User: The target is a bacterial type II toxin-antitoxin system PemK/MazF family toxin: MSLFRFEQCQRRPVLIISNDDYNREFHDVVVCVLTSNQHKDSYSVALENDDLEIGVLPENSIVKAHKLFTIHQSKIIRKFSLVKDEYFEQVAAKIRNLIEQ

The starting binder is a nanobody: DVQLVESGGGLVQAGGSLRLSCAASGFSLSDENMYWGRQAPGKGREWVSGILVDGNATAYASSVKGRFTISRDNAKNTLYLQMNNLKPEDTALYYCVKISTTRSGLWERGGITPYWGQGTQVTVSS

Co-folded model of the target and the binder:
């Protein structure tokens, strides 16, 4: 999974959660919100530099697994980090919990 | 044609300082996020520091924050790492990294391709 910024009124990093097959087929990607605010809830997954396979974070962050949206791929400014598989599985588990009865 | 050449490594006593350089060619440093990484003997690669295009935002691993400073000189197309208060655990091969980003829908490994330099050795004796 890649962190990147997309260009809008304010540049904000997001975590792309849609897989490579989806991203090749469609014009959008599905993302989760990233925030530097350390207020945690039950759908928060802390993200630190040790969770990255490639790249560094400017500051420790939180992925909000319940704050999902799509963005058009033309809005992707830059992909600058890749999370480790084990970190991504934590985010995926929170998303599954969100939508499972 | 992208080339990254690190220099400035060497042997230094604990508490000492070194300044690493990374001369870049084939692209403009002002257009790319740039990073320093290191690899200690018998250990995996560790990301040390990054400098982002946007606003010169910088990031550091917790083990080096307050001691190391990343910077760049766009006129010389050169990335720097100033390392102060060096410790024996800082001993490693240090390399600069360009992370190439795809702007299109080329999606392999999350769309990220790192380019590494060959590295410069830093050895900190006690």
């Amino acid at each position: 999974m890649s962190l990147f910024r997309f260009e809008q009124c304010q540049r904000r990093p997001v975590l792309i959660i849609s897989n490579d097959d989806y991203n090749r087929e469609f014009h959008d990607v599905v993302v989760c919100v990233l925030t530097s605010n350390q207020h945690k809830d039950s759908y928060s997954v802390a993200l630190e530099n040790d969770d990255l396979e490639i790249g560094v974070l400017p500051e420790n962050s939180i992925v909000k697994a319940h704050k999902l949206f799509t963005i058009h791929q033309s809005k992707i400014i830059r992909k600058f980090s890749l999370v480790k598989d084990e970190y991504f599985e934590q985010v995926a588990a929170k998303i599954r919990n969100l939508i499972e009865q | 044609d992208v080339q990254l050449v690190e220099s400035g490594g060497g042997l230094v006593q604990a508490g000492g300082s070194l300044r690493l350089s990374c001369a870049a060619s084939g692209f403009s440093l002002s257009d790319e996020n740039m990073y320093w990484g290191r690899q200690a003997p018998g250990k995996g690669r560790e990301w040390v520091s990054g400098i982002l295009v946007d606003g010169n935002a910088t990031a550091y691993a917790s083990s080096v924050k307050g001691r190391f400073t990343i910077s760049r000189d766009n006129a010389k197309n050169t990335l720097y790492l100033q390392m102060n208060n060096l410790k024996p655990e800082d001993t490693a091969l240090y390399y600069c990294v360009k992370i190439s980003t795809t702007r299109s829908g080329l999606w392999e490994r999350g769309g990220i391709t790192p380019y590494w330099g060959q590295g410069t050795q830093v050895t900190v004796s006690s």

How does it sit?

Advisor: Numbering runs sequentially along each chain. The binder's Tyr35, Trp47 and Ala59 rest on the target's Ile54–Pro58 loop, which Ile99, Ile112 and Pro114 also reach at Ile54. CDR3 extends over target Arg78 and Lys79, placing Trp107 around Asn23, Arg24 and Gln73. All structures and outcomes here are computed predictions of the interface, not measurements.

User: The first trial is p.Gly50Phe in CDR2, where glycine grazes target Val56. Should it be considered a gain-of-binding variant?

Advisor: No, it is predicted to lose binding, and no reliable pose emerges. There is probably too little room for a ring. The starting design remains the running best.

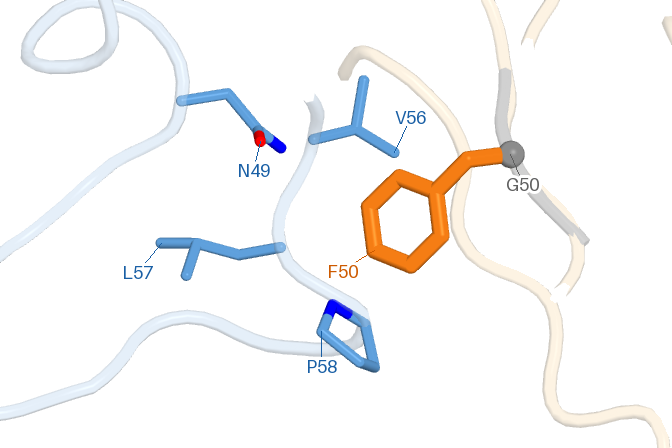
The p.Gly50Phe variant overlaid on the earlier pose near target Val56 and Pro58, with the old side chain gray, the new orange and target residues blue. Each close-up shows one of several predicted models, with close polar atoms joined by dashes; a bond that most other predictions lack is treated as absent in the text.

User: Next come p.Gly110Arg and p.Ile112Leu in CDR3. Gly110's backbone hydrogen-bonds to target Ser2; Ile112 touches Ser2, Ile54, Lys79, Ser81 and Leu82. Does this variant outperform the running best?

Advisor: Yes, it is predicted to outperform, and both replacements carry forward. Arg110 forms a salt bridge with target Asp85, while Leu112 keeps all those contacts except Ser2. The charge pair plausibly helps, but the pose also shifts, and neither replacement is isolated.

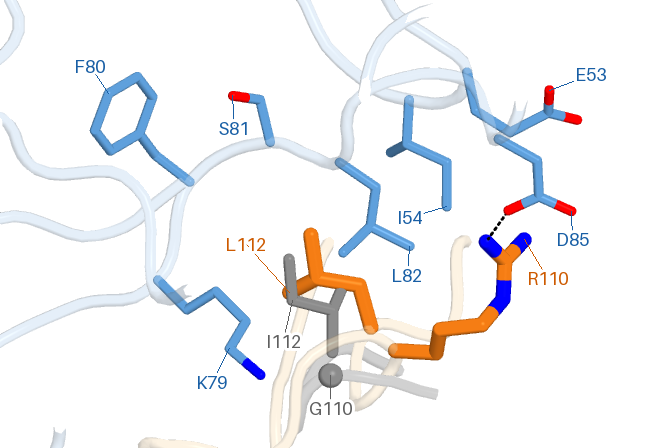
Replacements p.Gly110Arg and p.Ile112Leu, with target Ile54, Leu82 and Asp85.

User: Leu112 now lies against target Ile54, Lys79, Ser81 and Leu82. Is p.Leu112Gly positive, negative or null for affinity?

Advisor: Strongly negative, the predictions say, with no dependable placement. Removing the side chain probably empties a hydrophobic contact and loosens CDR3. Leucine stays.

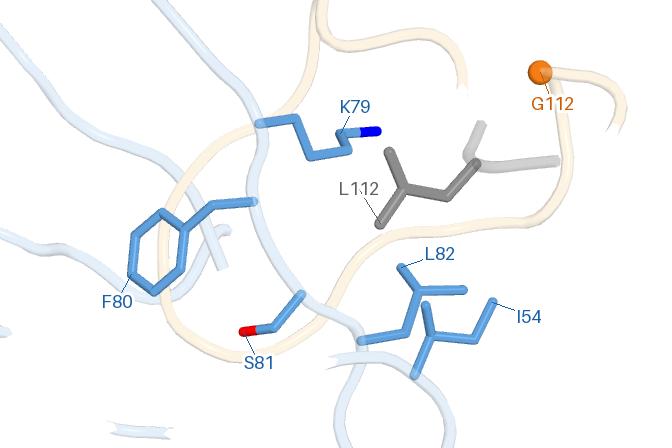
The p.Leu112Gly variant overlaid on the earlier pose, with target Ile54, Lys79 and Leu82.

User: Does p.Trp107Glu with p.Leu112Val weaken the interaction? Trp107 touches target Gln73 and Asn23, making a backbone hydrogen bond to the latter; Leu112 sits as before.

Advisor: Yes, the modelled interaction weakens greatly, and the pose is uncertain. Losing the broad aromatic ring, shortening the leucine, or both could be responsible. Neither is kept.

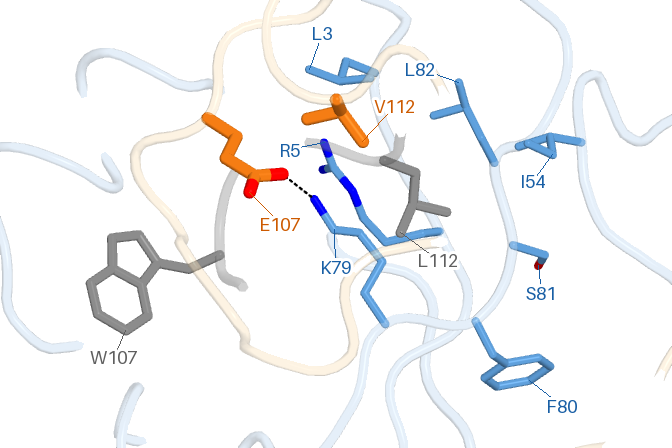
Replacements p.Trp107Glu and p.Leu112Val, with target Ile54, Lys79 and Leu82.

User: Take p.Asn33Leu with p.Arg109Tyr. CDR1's Asn33 touches target Arg78; Arg109 meets Asn19 and Phe88, its backbone hydrogen-bonding to Asp20. Might this bind more poorly?

Advisor: Yes, much poorer binding is expected, without a credible pose, so both are dropped. Tyrosine may fit badly where flexible arginine lies, though the leucine could equally be responsible.

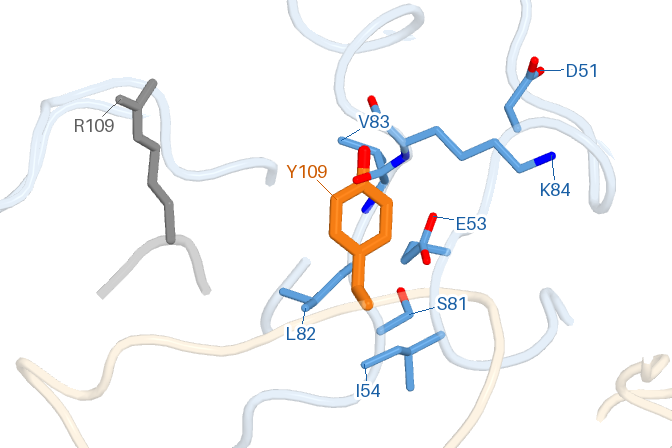
The p.Arg109Tyr replacement overlaid on the earlier pose, with target Glu53, Ile54 and Leu82.

User: The binder's Gly55, in CDR2, only brushes target Arg11. Is p.Gly55Phe a gain-of-binding variant?

Advisor: Yes, a large gain is predicted, making it the running best. Phe55 nestles against target Pro13, Pro58 and Phe80, and neighboring Asp54 gains a salt bridge with Arg11. The ring probably covers a hydrophobic patch that glycine leaves bare.

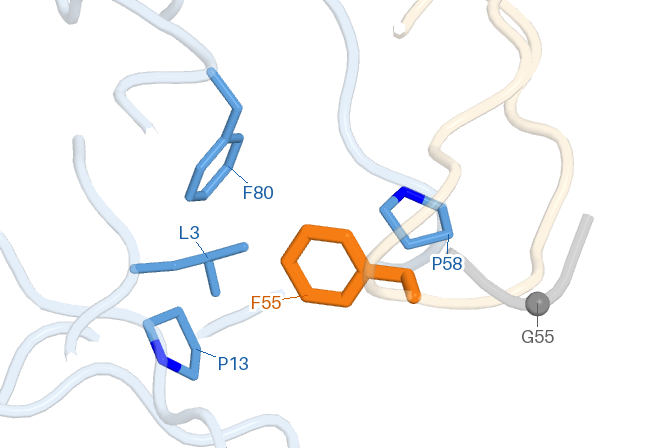
Replacement p.Gly55Phe, with the old binder overlaid on the new pose near target Pro13, Pro58 and Phe80.

User: Gly50 still just reaches target Val56. Does p.Gly50Pro outperform the running best?

Advisor: No, it is predicted to underperform badly. Proline contacts Val56, but the binder's Trp47 loses its hydrogen bond to target Glu53's backbone, and Ala59 leaves Val56 and Leu57. Together with the phenylalanine result, this suggests a cramped spot suited to glycine, which stays.

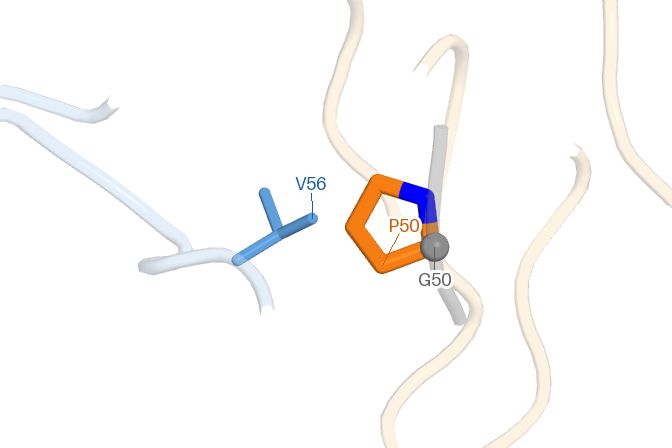
Replacement p.Gly50Pro, with target Val56.

User: How would you rate p.Ile99Val with p.Ser104Glu for affinity? In CDR3, Ile99 touches target Ile54, while Ser104 has no lasting partner.

Advisor: Null, most likely, by prediction. Valine still reaches Ile54 and glutamate finds no steady partner, so a slightly smaller hydrophobic residue seems tolerated at 99. Neither carries forward.

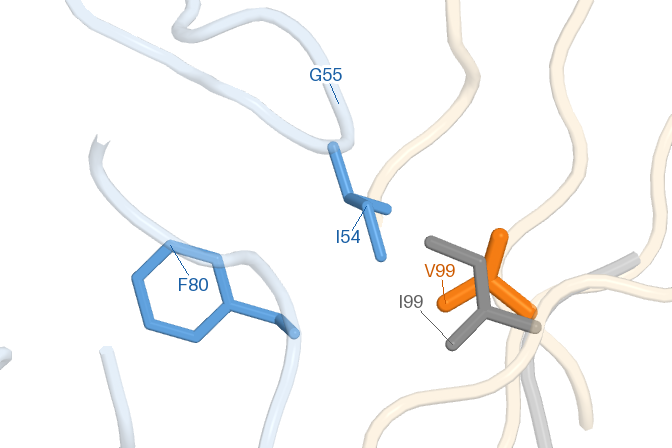
Replacement p.Ile99Val, with target Ile54, Gly55 and Phe80.

User: Does p.Glu32Asp with p.Glu108Lys weaken the interaction? CDR1's Glu32 skims target Arg78, and Glu108's backbone hydrogen-bonds to Lys79.

Advisor: No, the modelled interaction tightens, and this becomes the running best. Asp32 forms a salt bridge with Arg78; Lys108 keeps the backbone bond and touches target Asp20. Better charge matching at either site could explain the gain.

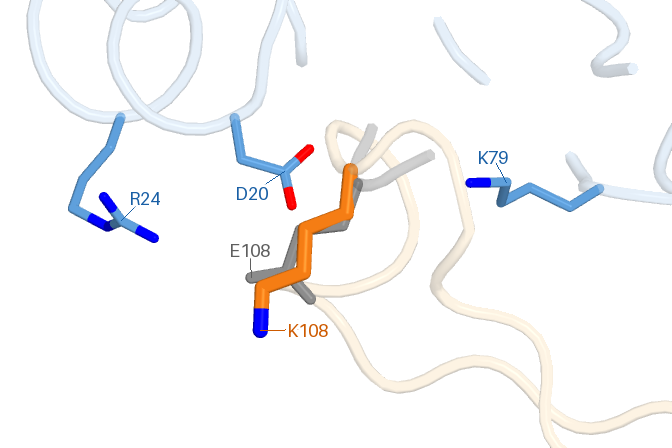
Replacement p.Glu108Lys, with target Asp20, Arg24 and Lys79.

User: Gly105 in CDR3 makes a backbone hydrogen bond to target Lys79. Might p.Gly105Gln bind more poorly?

Advisor: No, predicted binding is similar. The bond survives, presumably because it needs no particular side chain. Glycine stays.

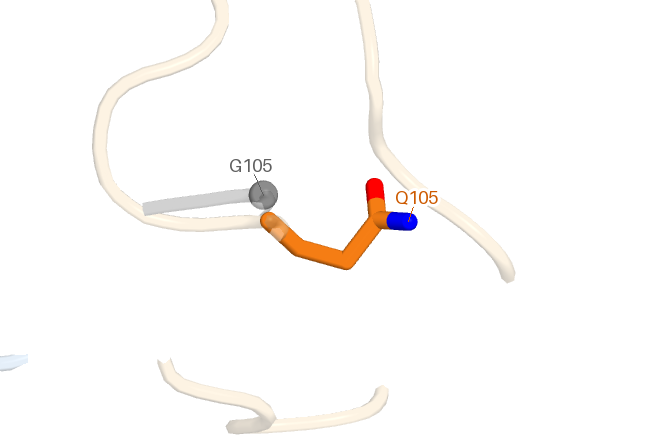
Replacement p.Gly105Gln, with no target residue close enough to draw.

User: Neither Leu29 in CDR1 nor Thr102 in CDR3 consistently touches the target. Does p.Leu29Ile with p.Thr102Pro gain binding?

Advisor: No, the prediction is neutral. Both new residues also lack steady contacts, which probably explains it, despite small shifts elsewhere. Neither is kept.

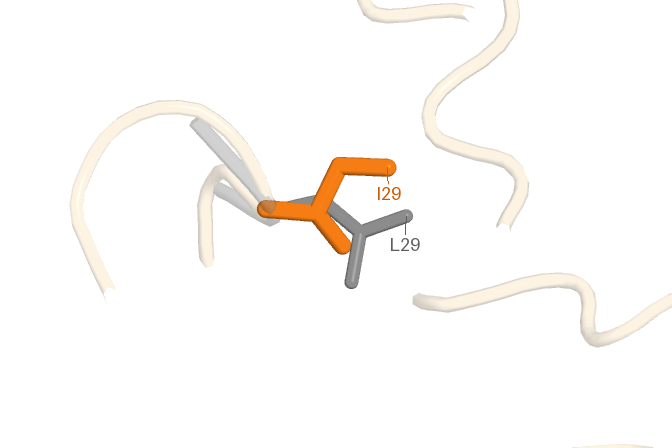
Replacement p.Leu29Ile, with no target residue close enough to draw.

User: Now p.Leu29Ile, at that unengaged position, joins p.Gly105Gln, at the backbone bond to target Lys79. Does this outperform the running best?

Advisor: No, they are predicted to perform alike, so neither is adopted. Ile29 stays uninvolved and Gln105 keeps the bond. The binder's Gly111 gains a backbone bond to Lys79 as Arg109 loses one, perhaps an even trade.

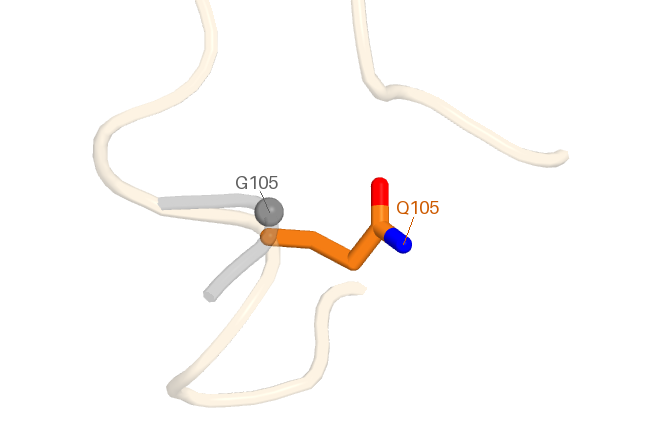
Replacement p.Gly105Gln in the paired variant, with no target residue within drawing range.

User: How does p.Thr102Pro rate alone, given that threonine has no regular target partner?

Advisor: Most likely null for predicted affinity, so threonine stays. Proline finds no partner either. The binder loses backbone bonds to target Arg78 and Lys79 while gaining some packing; the contacts don't clearly explain the even result.

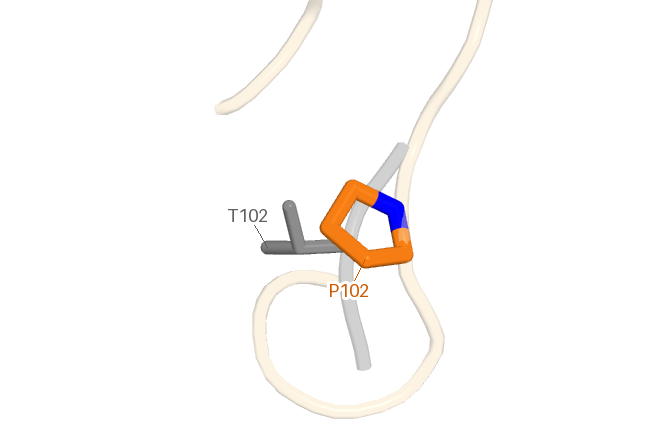
Replacement p.Thr102Pro, with no target residue close enough to draw.

User: Does p.Leu52Arg with p.Arg109Ala weaken the interaction? CDR2's Leu52 rests on target Pro58. Arg109 touches Ile16, Asn19 and Phe88, with backbone bonds to Asp20 and Lys79.

Advisor: Yes, severe weakening is predicted, with no trustworthy pose. One replacement puts charge at a nonpolar contact and the other strips away a long, well-packed side chain; either might explain it. Both are dropped.

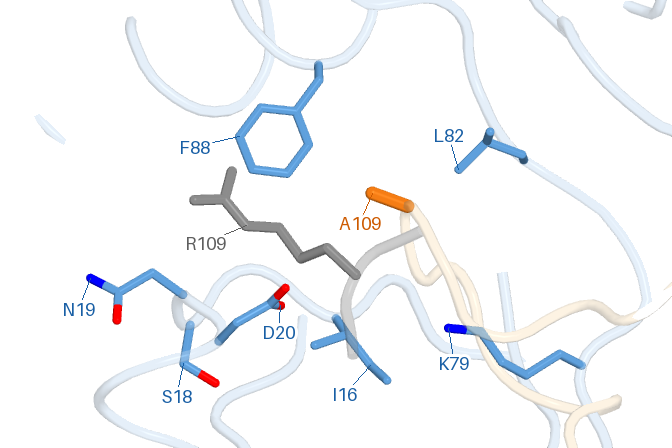
The p.Arg109Ala replacement overlaid on the earlier pose, with target Ile16, Asn19 and Phe88.

User: Leu112 currently touches target Ile54 and Lys79. Might p.Leu112Lys bind more poorly?

Advisor: Yes, poorer binding is expected. Lysine holds no steady contact, and the binder's Phe55 slips off target Pro13 and Pro58. As with glycine, losing a hydrophobic side chain seems to be the cost, so leucine stays.

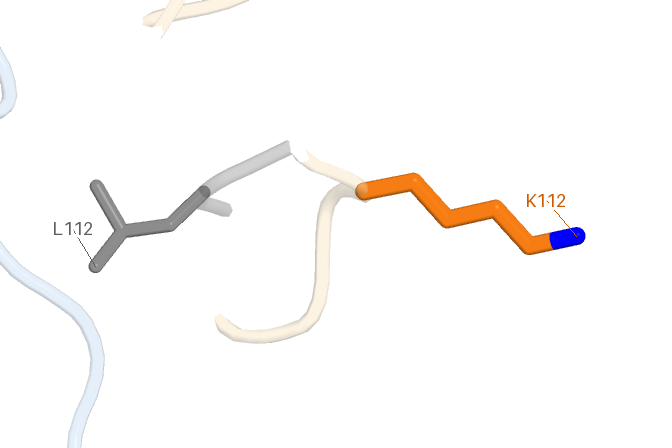
Replacement p.Leu112Lys, with the old binder overlaid on the new pose and no target residue close enough to draw.

User: Ile99 also leans on target Ile54. Is p.Ile99Lys a gain-of-binding variant?

Advisor: No, it is predicted to lose heavily, and the pose becomes unreliable. Unlike valine, lysine brings a charge that this nonpolar contact probably cannot accommodate. Isoleucine stays.

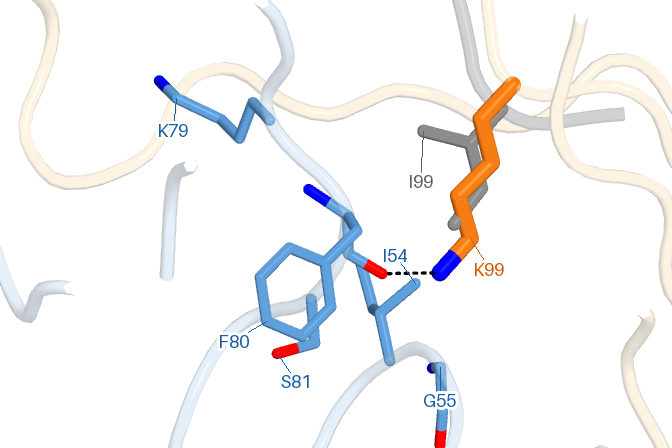
Replacement p.Ile99Lys, with target Ile54, Lys79 and Phe80.

User: Consider p.Thr58Ala with p.Leu106Val. CDR2's Thr58 grazes target Pro58, and CDR3's Leu106 contacts Ile76 and Arg78. Does this outperform the running best?

Advisor: No, it is predicted to underperform, and neither is kept. Ala58 still grazes Pro58, while Val106 touches target Arg24 instead of leucine's partners. Shorter reach may be the cause, though the alanine's share is unknown.

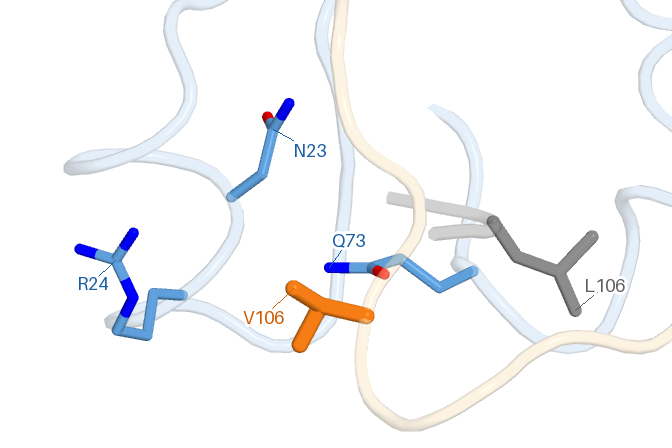
Replacement p.Leu106Val, with the old binder overlaid on the new pose near target Asn23, Arg24 and Gln73.

User: Which design is best overall?

Advisor: The one carrying p.Glu32Asp, p.Gly55Phe, p.Glu108Lys, p.Gly110Arg and p.Ile112Leu. It is predicted to bind far better than the start, with a confidently modelled interface.

Its sequence is: DVQLVESGGGLVQAGGSLRLSCAASGFSLSDDNMYWGRQAPGKGREWVSGILVDFNATAYASSVKGRFTISRDNAKNTLYLQMNNLKPEDTALYYCVKISTTRSGLWKRRGLTPYWGQGTQVTVSS

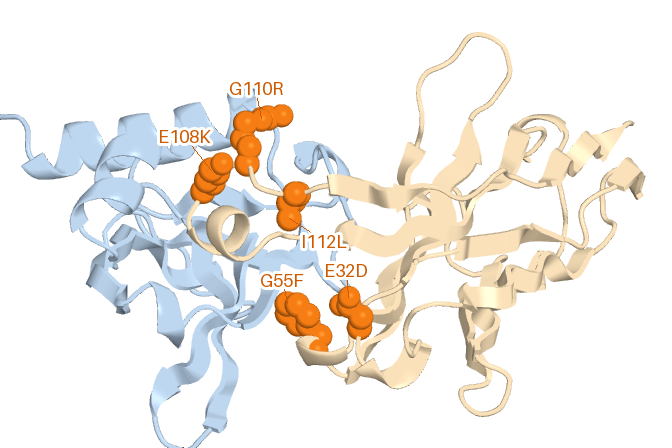
The whole final complex, with the target pale blue, the binder pale orange and side chains differing from the start as orange spheres.

User: What does this target want from a binder?

Advisor: The predictions favor hydrophobic cover in two places: an aromatic ring at binder position 55 against target Pro13, Pro58 and Phe80, and aliphatic side chains at 99 and 112 against Ile54. Tyr35, Trp47 and Ala59 hold the target loop between them.

Around these, they favor matched charges: the binder's Asp32 and Asp54 at target Arg78, Arg110 at Glu53 and Asp85, and Lys108 near Asp20. They also support keeping Leu52, Leu106, Trp107 and Arg109. Apart from Asp54, which is never varied, all of these are tested only in paired replacements, so their individual worth is uncertain.

Binder positions 29, 102, 104 and 105 seem tolerant but offer no predicted gain. The predictions argue against crowding Gly50, putting lysine at 99 or 112, or removing the side chain at 112.